Side-chain swaps in a minibinder against a gluconate 2-dehydrogenase subunit 3 family protein

The target was a gluconate 2-dehydrogenase subunit 3 family protein from Pseudomonadota.

Target sequence: MISPVAPHWALNAHAGALTHLQLQQLDRLMDGLLPGDKARRIPSASEAGAAQFVSRLLAQSKPVYSEIPEWAALYPIALAGFDQVATTRFGTALIDLAPQHVNVMLQELRAGQLKGMPVSIDQTALFKILLRHCYQGCFGDPRWGGNRHAMMWHAIGYPLLPADR

Starting binder sequence: MAEEIIEKAIEIFGLSEEELGKLYDKFKEKVSKFIDVSNMSEEELDEIAEILIGELFDRKKAGLPVLEEILKEFMDR

A model of the two together, with the target as the first chain:
């Protein structure tokens, strides 16, 4: 049964837009943005399901954001670019890349200086898109695959309804 | 704060701009207790708060009972 409080854009969700490999790649990147803290029981972005949130957002048949078609075209190209950089620069696939190297790539992307990315990508704009979607996936409504079990809401003491536990 | 979220705060909750600022501060305080924000810009931290506040607005628009009581309790902590 769908909750009567579901966000309106959630009602049009379909199967996700990203492949299993792309979800794993995005999980690795988003853990660079919000890595969590196991000792303090603070979830990472991948534990919260932020990549699954993005995959469902991009698959909207009735997009709530006019940018969704642009993002849906961008993410596969960007993920392939990050994987190419991981391979050529660090000798590993993106999904196996060590966290400190993920952080190096993200810092350089933010500065528009990540060598090896497709020239068509506006790197600083891409960083902002990734960060925005990571935050939405971590802190938004759990019904979209992110913020699994409301774990980020629990972590910050968000005002919870009984159904959010 | 963007003018759009200010208009929503007034329309949906009857909050003044000052009260909205306190809500932002409260959510940023809660996030900073549990996530290392030392390298976040103020704009990035504001973005997280906007997401959390936006979810409250969506829940208020959906007519959830007791949301106002729950929010008051959260703000008083």
């Amino acid at each position: 049964m769908i909750s009567p409080v579901a966000p309106h854009w959630a009602l049009n969700a379909h199967a996700g837009a990203l492949t299993h490999l792309q979800l794993q790649q995005l999980d690795r990147l988003m853990d660079g943005l919000l890595p969590g803290d196991k000792a303090r029981r603070i979830p990472s972005a991948s534990e919260a399901g932020a990549a699954q949130f993005v995959s469902r957002l991009l698959a909207q048949s009735k997009p709530v954001y006019s940018e969704i078609p642009e993002w849906a075209a961008l993410y596969p190209i960007a993920l392939a670019g990050f994987d190419q950089v991981a391979t050529t620069r660090f000798g590993t696939a993106l999904i196996d890349l060590a966290p400190q190297h993920v952080n190096v790539m993200l810092q350089e992307l933010r500065a528009g200086q990540l060598k090896g990315m497709p020239v068509s990508i506006d790197q600083t704009a891409l960083f902002k898109i990734l960060l925005r979607h990571c935050y939405q996936g971590c802190f938004g409504d759990p019904r979209w695959g992110g913020n699994r079990h409301a774990m980020m809401w629990h972590a910050i003491g968000y005002p919870l309804l009984p159904a959010d536990r | 704060m963007a003018e759009e979220i200010i208009e929503k705060a007034i329309e949906i909750f009857g909050l003044s701009e000052e009260e909205l600022g306190k809500l932002y501060d409260k959510f940023k305080e809660k996030v900073s207790k549990f996530i290392d924000v030392s390298n976040m810009s103020e704009e990035e931290l504001d973005e997280i708060a906007e997401i959390l506040i936006g979810e409250l607005f969506d829940r208020k628009k959906a007519g959830l009972p007791v949301l106002e009581e729950i929010l008051k309790e959260f703000m008083d902590r």

All structures and binding effects described here were predicted by computation, and none was measured.

Design 1. L71M replaced a leucine in binder helix 4 that only grazed the target's Pro159. The swap was predicted to impair binding, so the starting binder remained the parent sequence. The variant could not be placed reliably on the target, and so light an original contact did little to explain the loss.

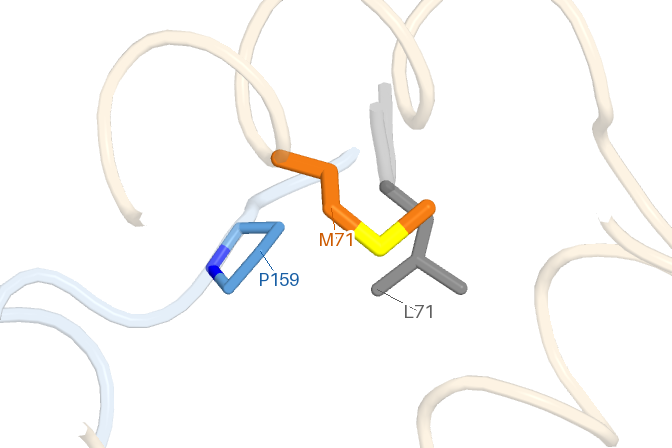
L71M beside target Pro159, with the old side chain in gray, the new one in orange and the target in blue. Throughout, dashed lines are the polar contacts of just the one model drawn; only those that persist from model to model count as bonds in the text.

Design 2. E55A shortened a helix 3 glutamate that lay against target Gly140, Asp141 and Trp153, hydrogen-bonding to the backbone of Asp141 while sitting near its negative charge. Predicted affinity rose sharply, and this design became the parent sequence. Alanine kept only the Trp153 contact, and binder Arg59 now lay near the like-charged target Arg143. Relief of repulsion between the two carboxylates probably outweighed the lost hydrogen bond.

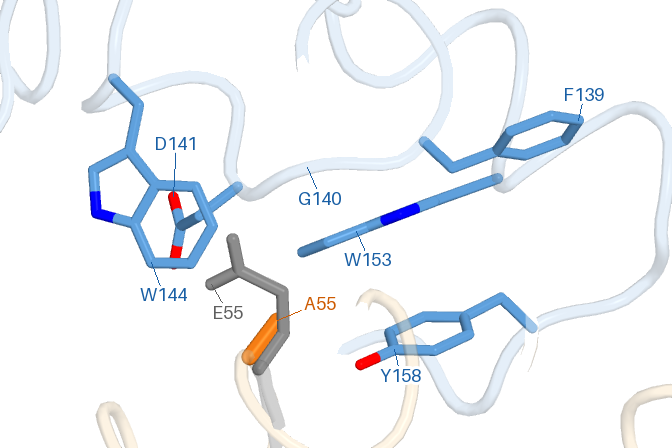
E55A among target Gly140, Asp141 and Trp153.

Design 3. F34L+E47F changed a helix 2 phenylalanine resting on target Ala155 and Ile156, and a helix 3 glutamate resting on target Arg132. The pair came out ahead in the prediction and was kept. Leu34 retained both contacts and added target Ile42, while Phe47 spread across target Arg132, Tyr135 and Gln136. A closer fit by the leucine or broader coverage by the new ring could have helped, but neither swap was tested alone.

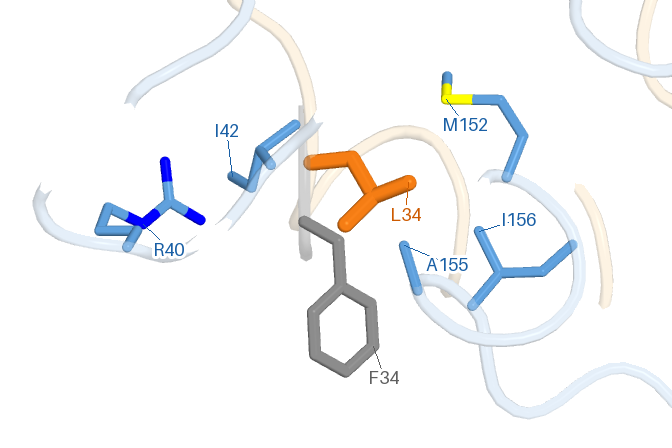
F34L with target Ile42, Ala155 and Ile156.

Design 4. L52G+L56Y replaced two helix 3 leucines, each of which touched target Tyr158 and made a backbone hydrogen bond to it; Leu52 also met target Phe139 and Ile156. The design was a much poorer predicted binder and was dropped. Gly52 kept only its hydrogen bond, and Tyr56 lay on target Leu160 instead of Tyr158. Glycine probably left a hydrophobic gap and loosened the helix, although the bulkier tyrosine may have shared the blame.

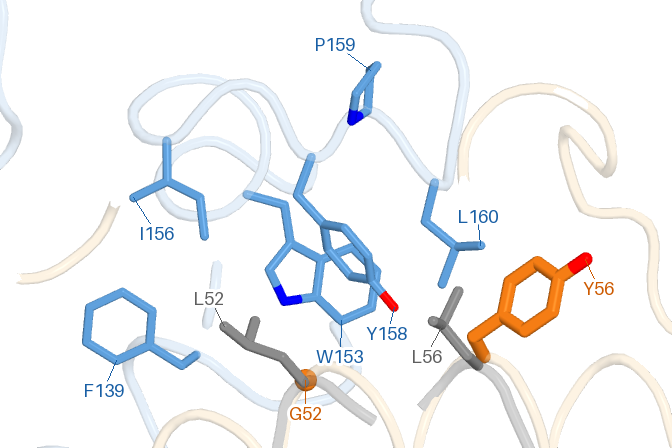
L52G+L56Y with target Phe139, Ile156, Tyr158 and Leu160.

Design 5. M40V altered a binder loop methionine that brushed target Tyr135. It was predicted to strengthen binding and was carried forward. Valine touched Tyr135 just as lightly, but binder Leu56 and Arg59 gained contact with target Leu160. Target Arg110 exchanged a salt bridge with binder Glu44 for a backbone hydrogen bond with binder Asn39. The benefit seemed indirect, perhaps because the compact, branched side chain settled the loop differently.

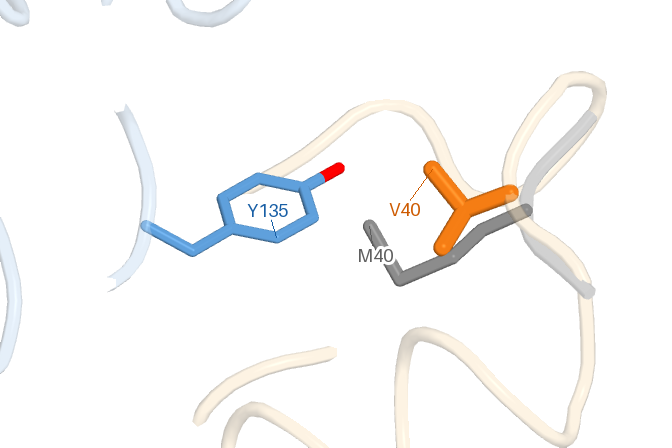
M40V beside target Tyr135.

Design 6. F27L+E50A+A55E involved Phe27 in helix 2, which covered target Ile156, Tyr158 and Pro159, and two helix 3 residues: Glu50, with no lasting target contact, and Ala55, against target Trp153. Predicted affinity fell steeply, and the parent sequence stood. Leu27 reached only Tyr158, Ala50 found no partner, and Glu55 regained its hydrogen bond along with its closeness to the charge of target Asp141. Design 2 pointed to that repulsion as a likely cause, possibly compounded by loss of the Phe27 ring.

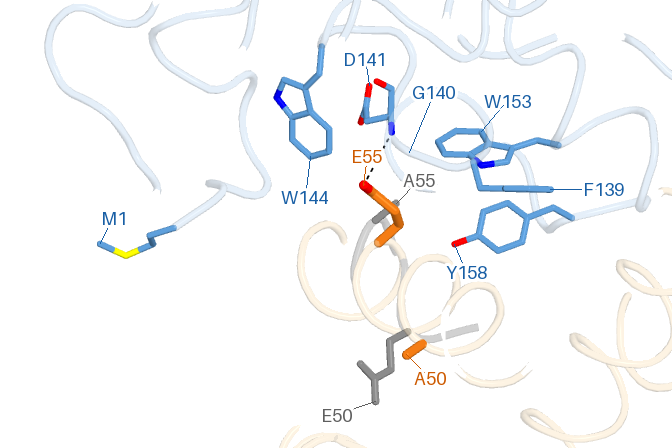
E50A+A55E with target Gly140, Asp141 and Trp153.

Design 7. R59S removed a helix 3 arginine that formed a salt bridge with target Asp141, lay along target Trp153 and Leu160, and sat near target Arg143. The design came out far behind in the prediction and was discarded. No dependable bound arrangement emerged. Serine presumably lacked both the charge for the salt bridge and the length to cover the nonpolar surface.

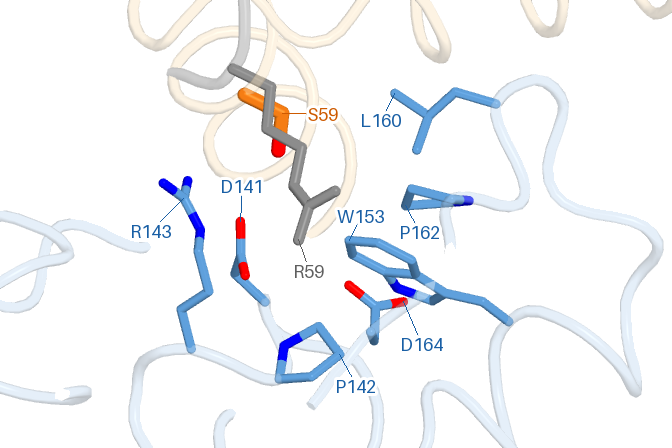
R59S, laid onto the pose of the parent sequence, with target Asp141, Arg143, Trp153 and Leu160.

Design 8. I51K put lysine in place of a helix 3 isoleucine nestled against target Tyr135, Gln136 and Phe139. The swap was predicted to weaken binding and was not kept. Lysine merely skimmed target Tyr65 and Gln136, and binder contacts with target Leu160 disappeared. A flexible, charged side chain apparently suited this aromatic patch poorly, despite a new salt bridge between binder Glu43 and target Lys128.

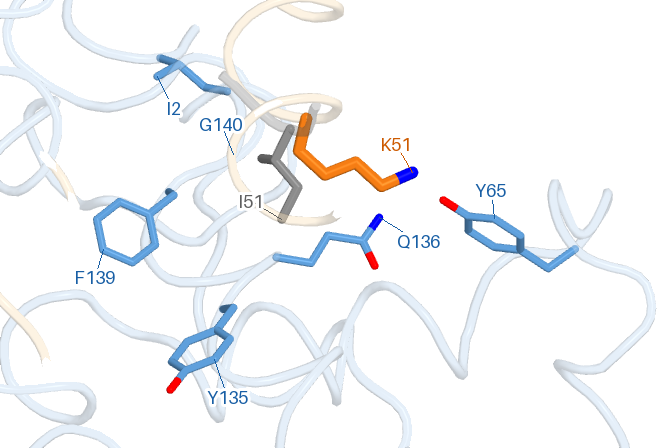
I51K among target Tyr65, Tyr135, Gln136 and Phe139.

Design 9. V31L+E50M+G54I changed Val31 in helix 2, which touched target Phe139, and two helix 3 residues with no persistent target contact. Predicted binding was greatly impaired, leaving the parent sequence in place. Leu31 still met Phe139, and neither Met50 nor Ile54 engaged the target, but binder Phe27 and Lys30 lost their hold on target Ile156. Added bulk may have shifted the binder's helices, though no single swap could be held responsible.

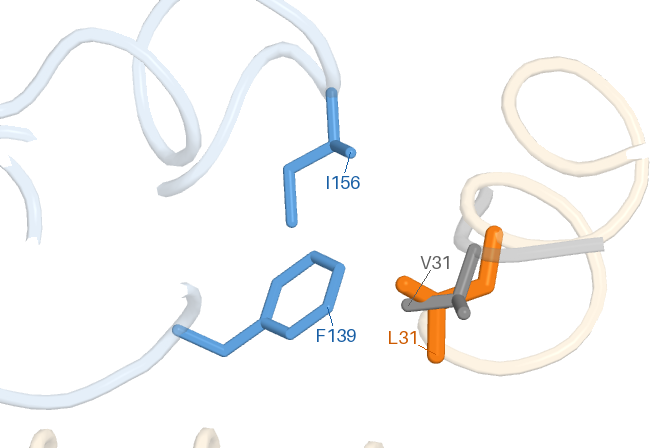
V31L with target Phe139 and Ile156.

Design 10. R59M returned to the arginine that paired with target Asp141 and leaned on target Trp153 and Leu160. The result was a far poorer predicted binder, which was set aside. Its position on the target was too uncertain to assign contacts. Methionine preserved much of arginine's nonpolar reach, which suggested that the charged, hydrogen-bonding tip mattered.

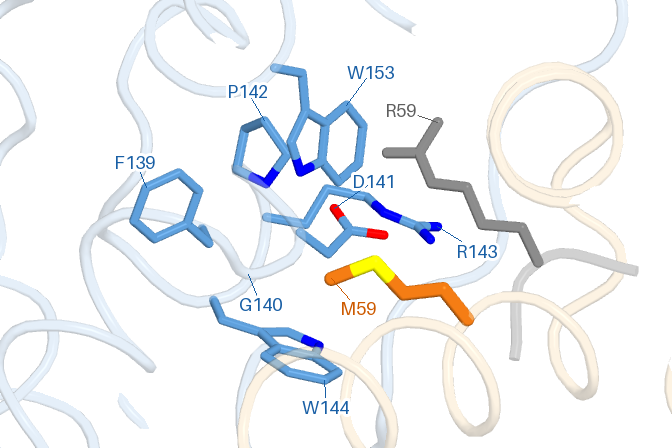
R59M near target Asp141, Arg143 and Trp153.

Design 11. V40N placed a polar amide at the loop position where valine lightly touched target Tyr135. Predicted affinity fell, and valine stayed. Asn40 grazed target Arg110, and binder Glu44 gained a hydrogen bond to Tyr135. However, binder Phe27 parted from target Ile156, and the Leu160 contacts gained in design 5 were lost. This loop residue again seemed to act through the seating of other parts of the binder.

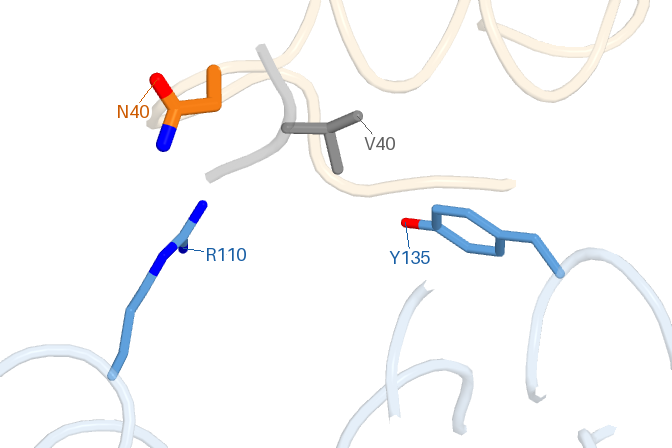
V40N with target Arg110 and Tyr135.

Design 12. R59V substituted a short, branched side chain for the arginine spanning target Asp141, Trp153 and Leu160. It was predicted to weaken binding severely and was rejected. Once more, modelling gave no trustworthy complex. With serine, methionine and valine all faring badly, the simplest inference was that the site needed a positive charge on a long side chain.

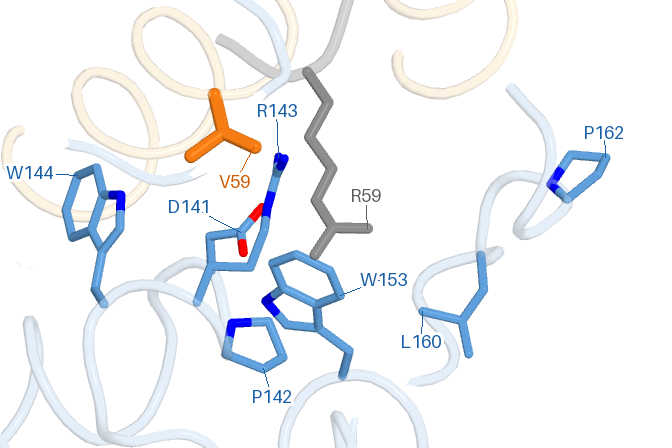
R59V near target Asp141, Trp153 and Leu160.

Design 13. K33E reversed the charge of a helix 2 residue that made a backbone hydrogen bond to target Arg40. The design was a better predicted binder and became the parent sequence. The hydrogen bond persisted, and no new contact explained the gain. A negative charge near Arg40 was plausibly more favorable than a positive one, even without a salt bridge.

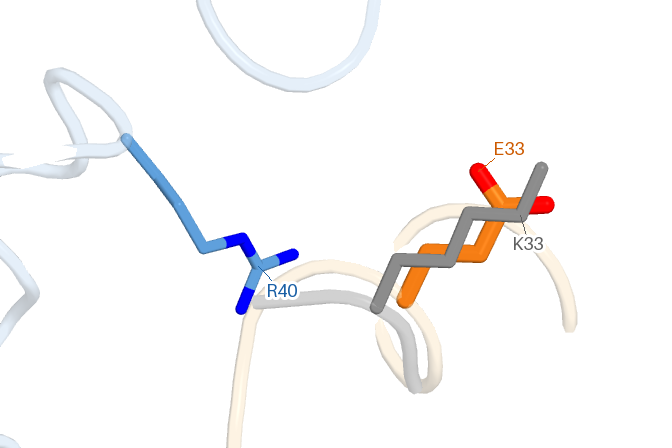
K33E beside target Arg40.

Design 14. L20V+K30R+F57I changed Lys30 in helix 2, which rested on target Ile156, together with Leu20 in helix 2 and Phe57 in helix 3, neither in steady contact with the target. The combination was predicted to improve binding, and all three swaps were retained. Arg30 stayed against Ile156 and added a hydrogen bond to its backbone, while Val20 and Ile57 remained without target partners. The new bond offered a reasonable explanation, but effects of the other swaps within the binder could not be excluded.

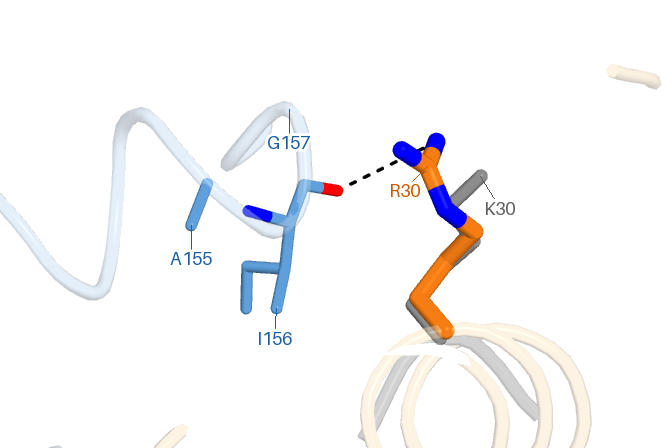
K30R with target Ala155, Ile156 and Gly157.

Design 15. V31F+I51T enlarged the helix 2 valine on target Phe139 and shrank the helix 3 isoleucine on target Tyr135, Gln136 and Phe139. The pair came out behind in the prediction and was not adopted. Phe31 reached both aromatic rings, but Thr51 made only glancing contact with target Val5, Gln136, Phe139 and Gly140, and binder Phe47 lost Tyr135. As in design 8, a polar residue at position 51 probably cost packing, although crowding by Phe31 was also possible.

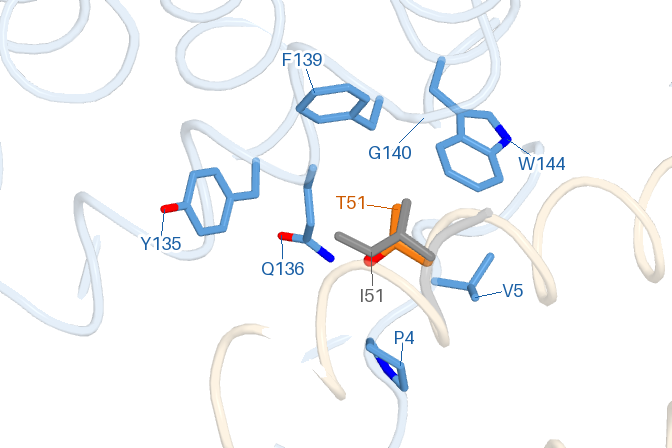
I51T among target Val5, Tyr135, Gln136 and Phe139.

Design 16. L71F introduced a ring in place of the helix 4 leucine, which by now sat against target Pro159. Predicted affinity dropped, so leucine was retained. Phe71 only brushed the proline, and binder Arg59 and Pro65 lost their contacts with target Asp164. Together with design 1, this suggested that leucine's shape fitted better than either a flexible chain or a larger ring.

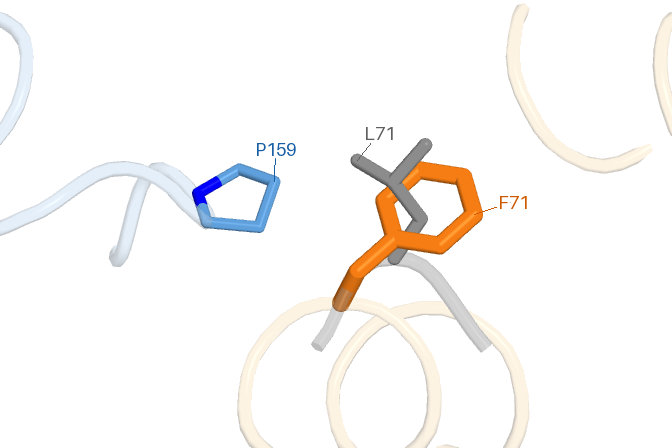
L71F beside target Pro159.

Design 17. L67K gave a charge to a binder loop position in marginal contact with target Leu161. Predicted binding was essentially unchanged, and the parent sequence was kept. Lysine touched Leu161 just as faintly, probably because this peripheral site left its charge in water.

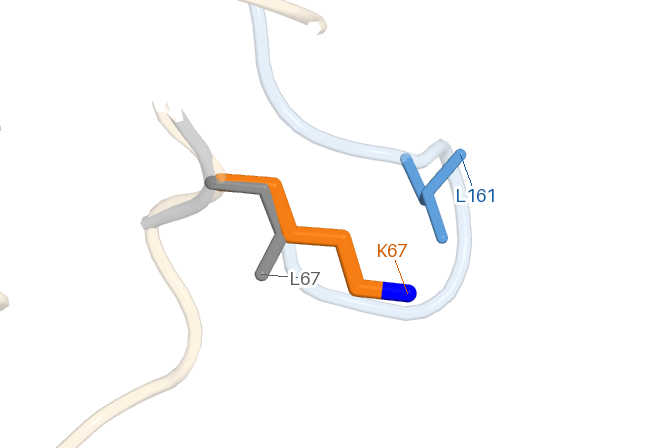
L67K beside target Leu161.

The best sequence overall was design 14, a far better predicted binder than the start, with a confidently modelled interface. It carried L20V+K30R+K33E+F34L+M40V+E47F+E55A+F57I.

Final binder sequence: MAEEIIEKAIEIFGLSEEEVGKLYDKFKERVSELIDVSNVSEEELDFIAEILIGALIDRKKAGLPVLEEILKEFMDR

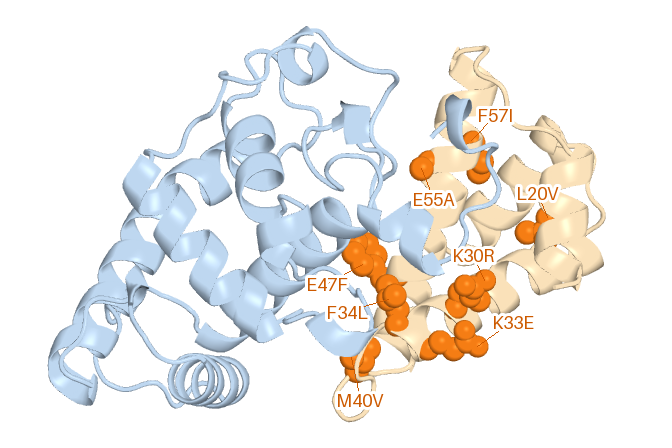
The final complex, with the target in pale blue, the binder in pale orange and side chains that differ from the start as orange spheres.

The predictions favored a binder with a broad nonpolar face. Binder Val31, Phe47, Ile48 and Ile51 covered the target patch around Tyr135 and Phe139, while binder Phe27, Leu34, Leu52 and Leu56 covered the target stretch from Ala155 to Leu160. In helix 4, Ile70, Leu71 and Phe74 gathered around target Pro159, with leucine preferred to methionine or phenylalanine at position 71.

Around that face, the predictions favored well-matched charges. The clearest preferences lay near target Asp141: small, neutral alanine at binder position 55 and arginine at 59. Glutamate at binder position 33, near target Arg40, and valine at loop position 40 each helped on its own, whereas binder Arg30, Leu34 and Phe47 were supported only in combinations. The predictions argued against an acid at 55, loss of Arg59 and polar residues at 40 or 51. Less certainly, because the swaps came in groups, they also argued against trimming Phe27 or Leu52 and against adding bulk at 31 or 54.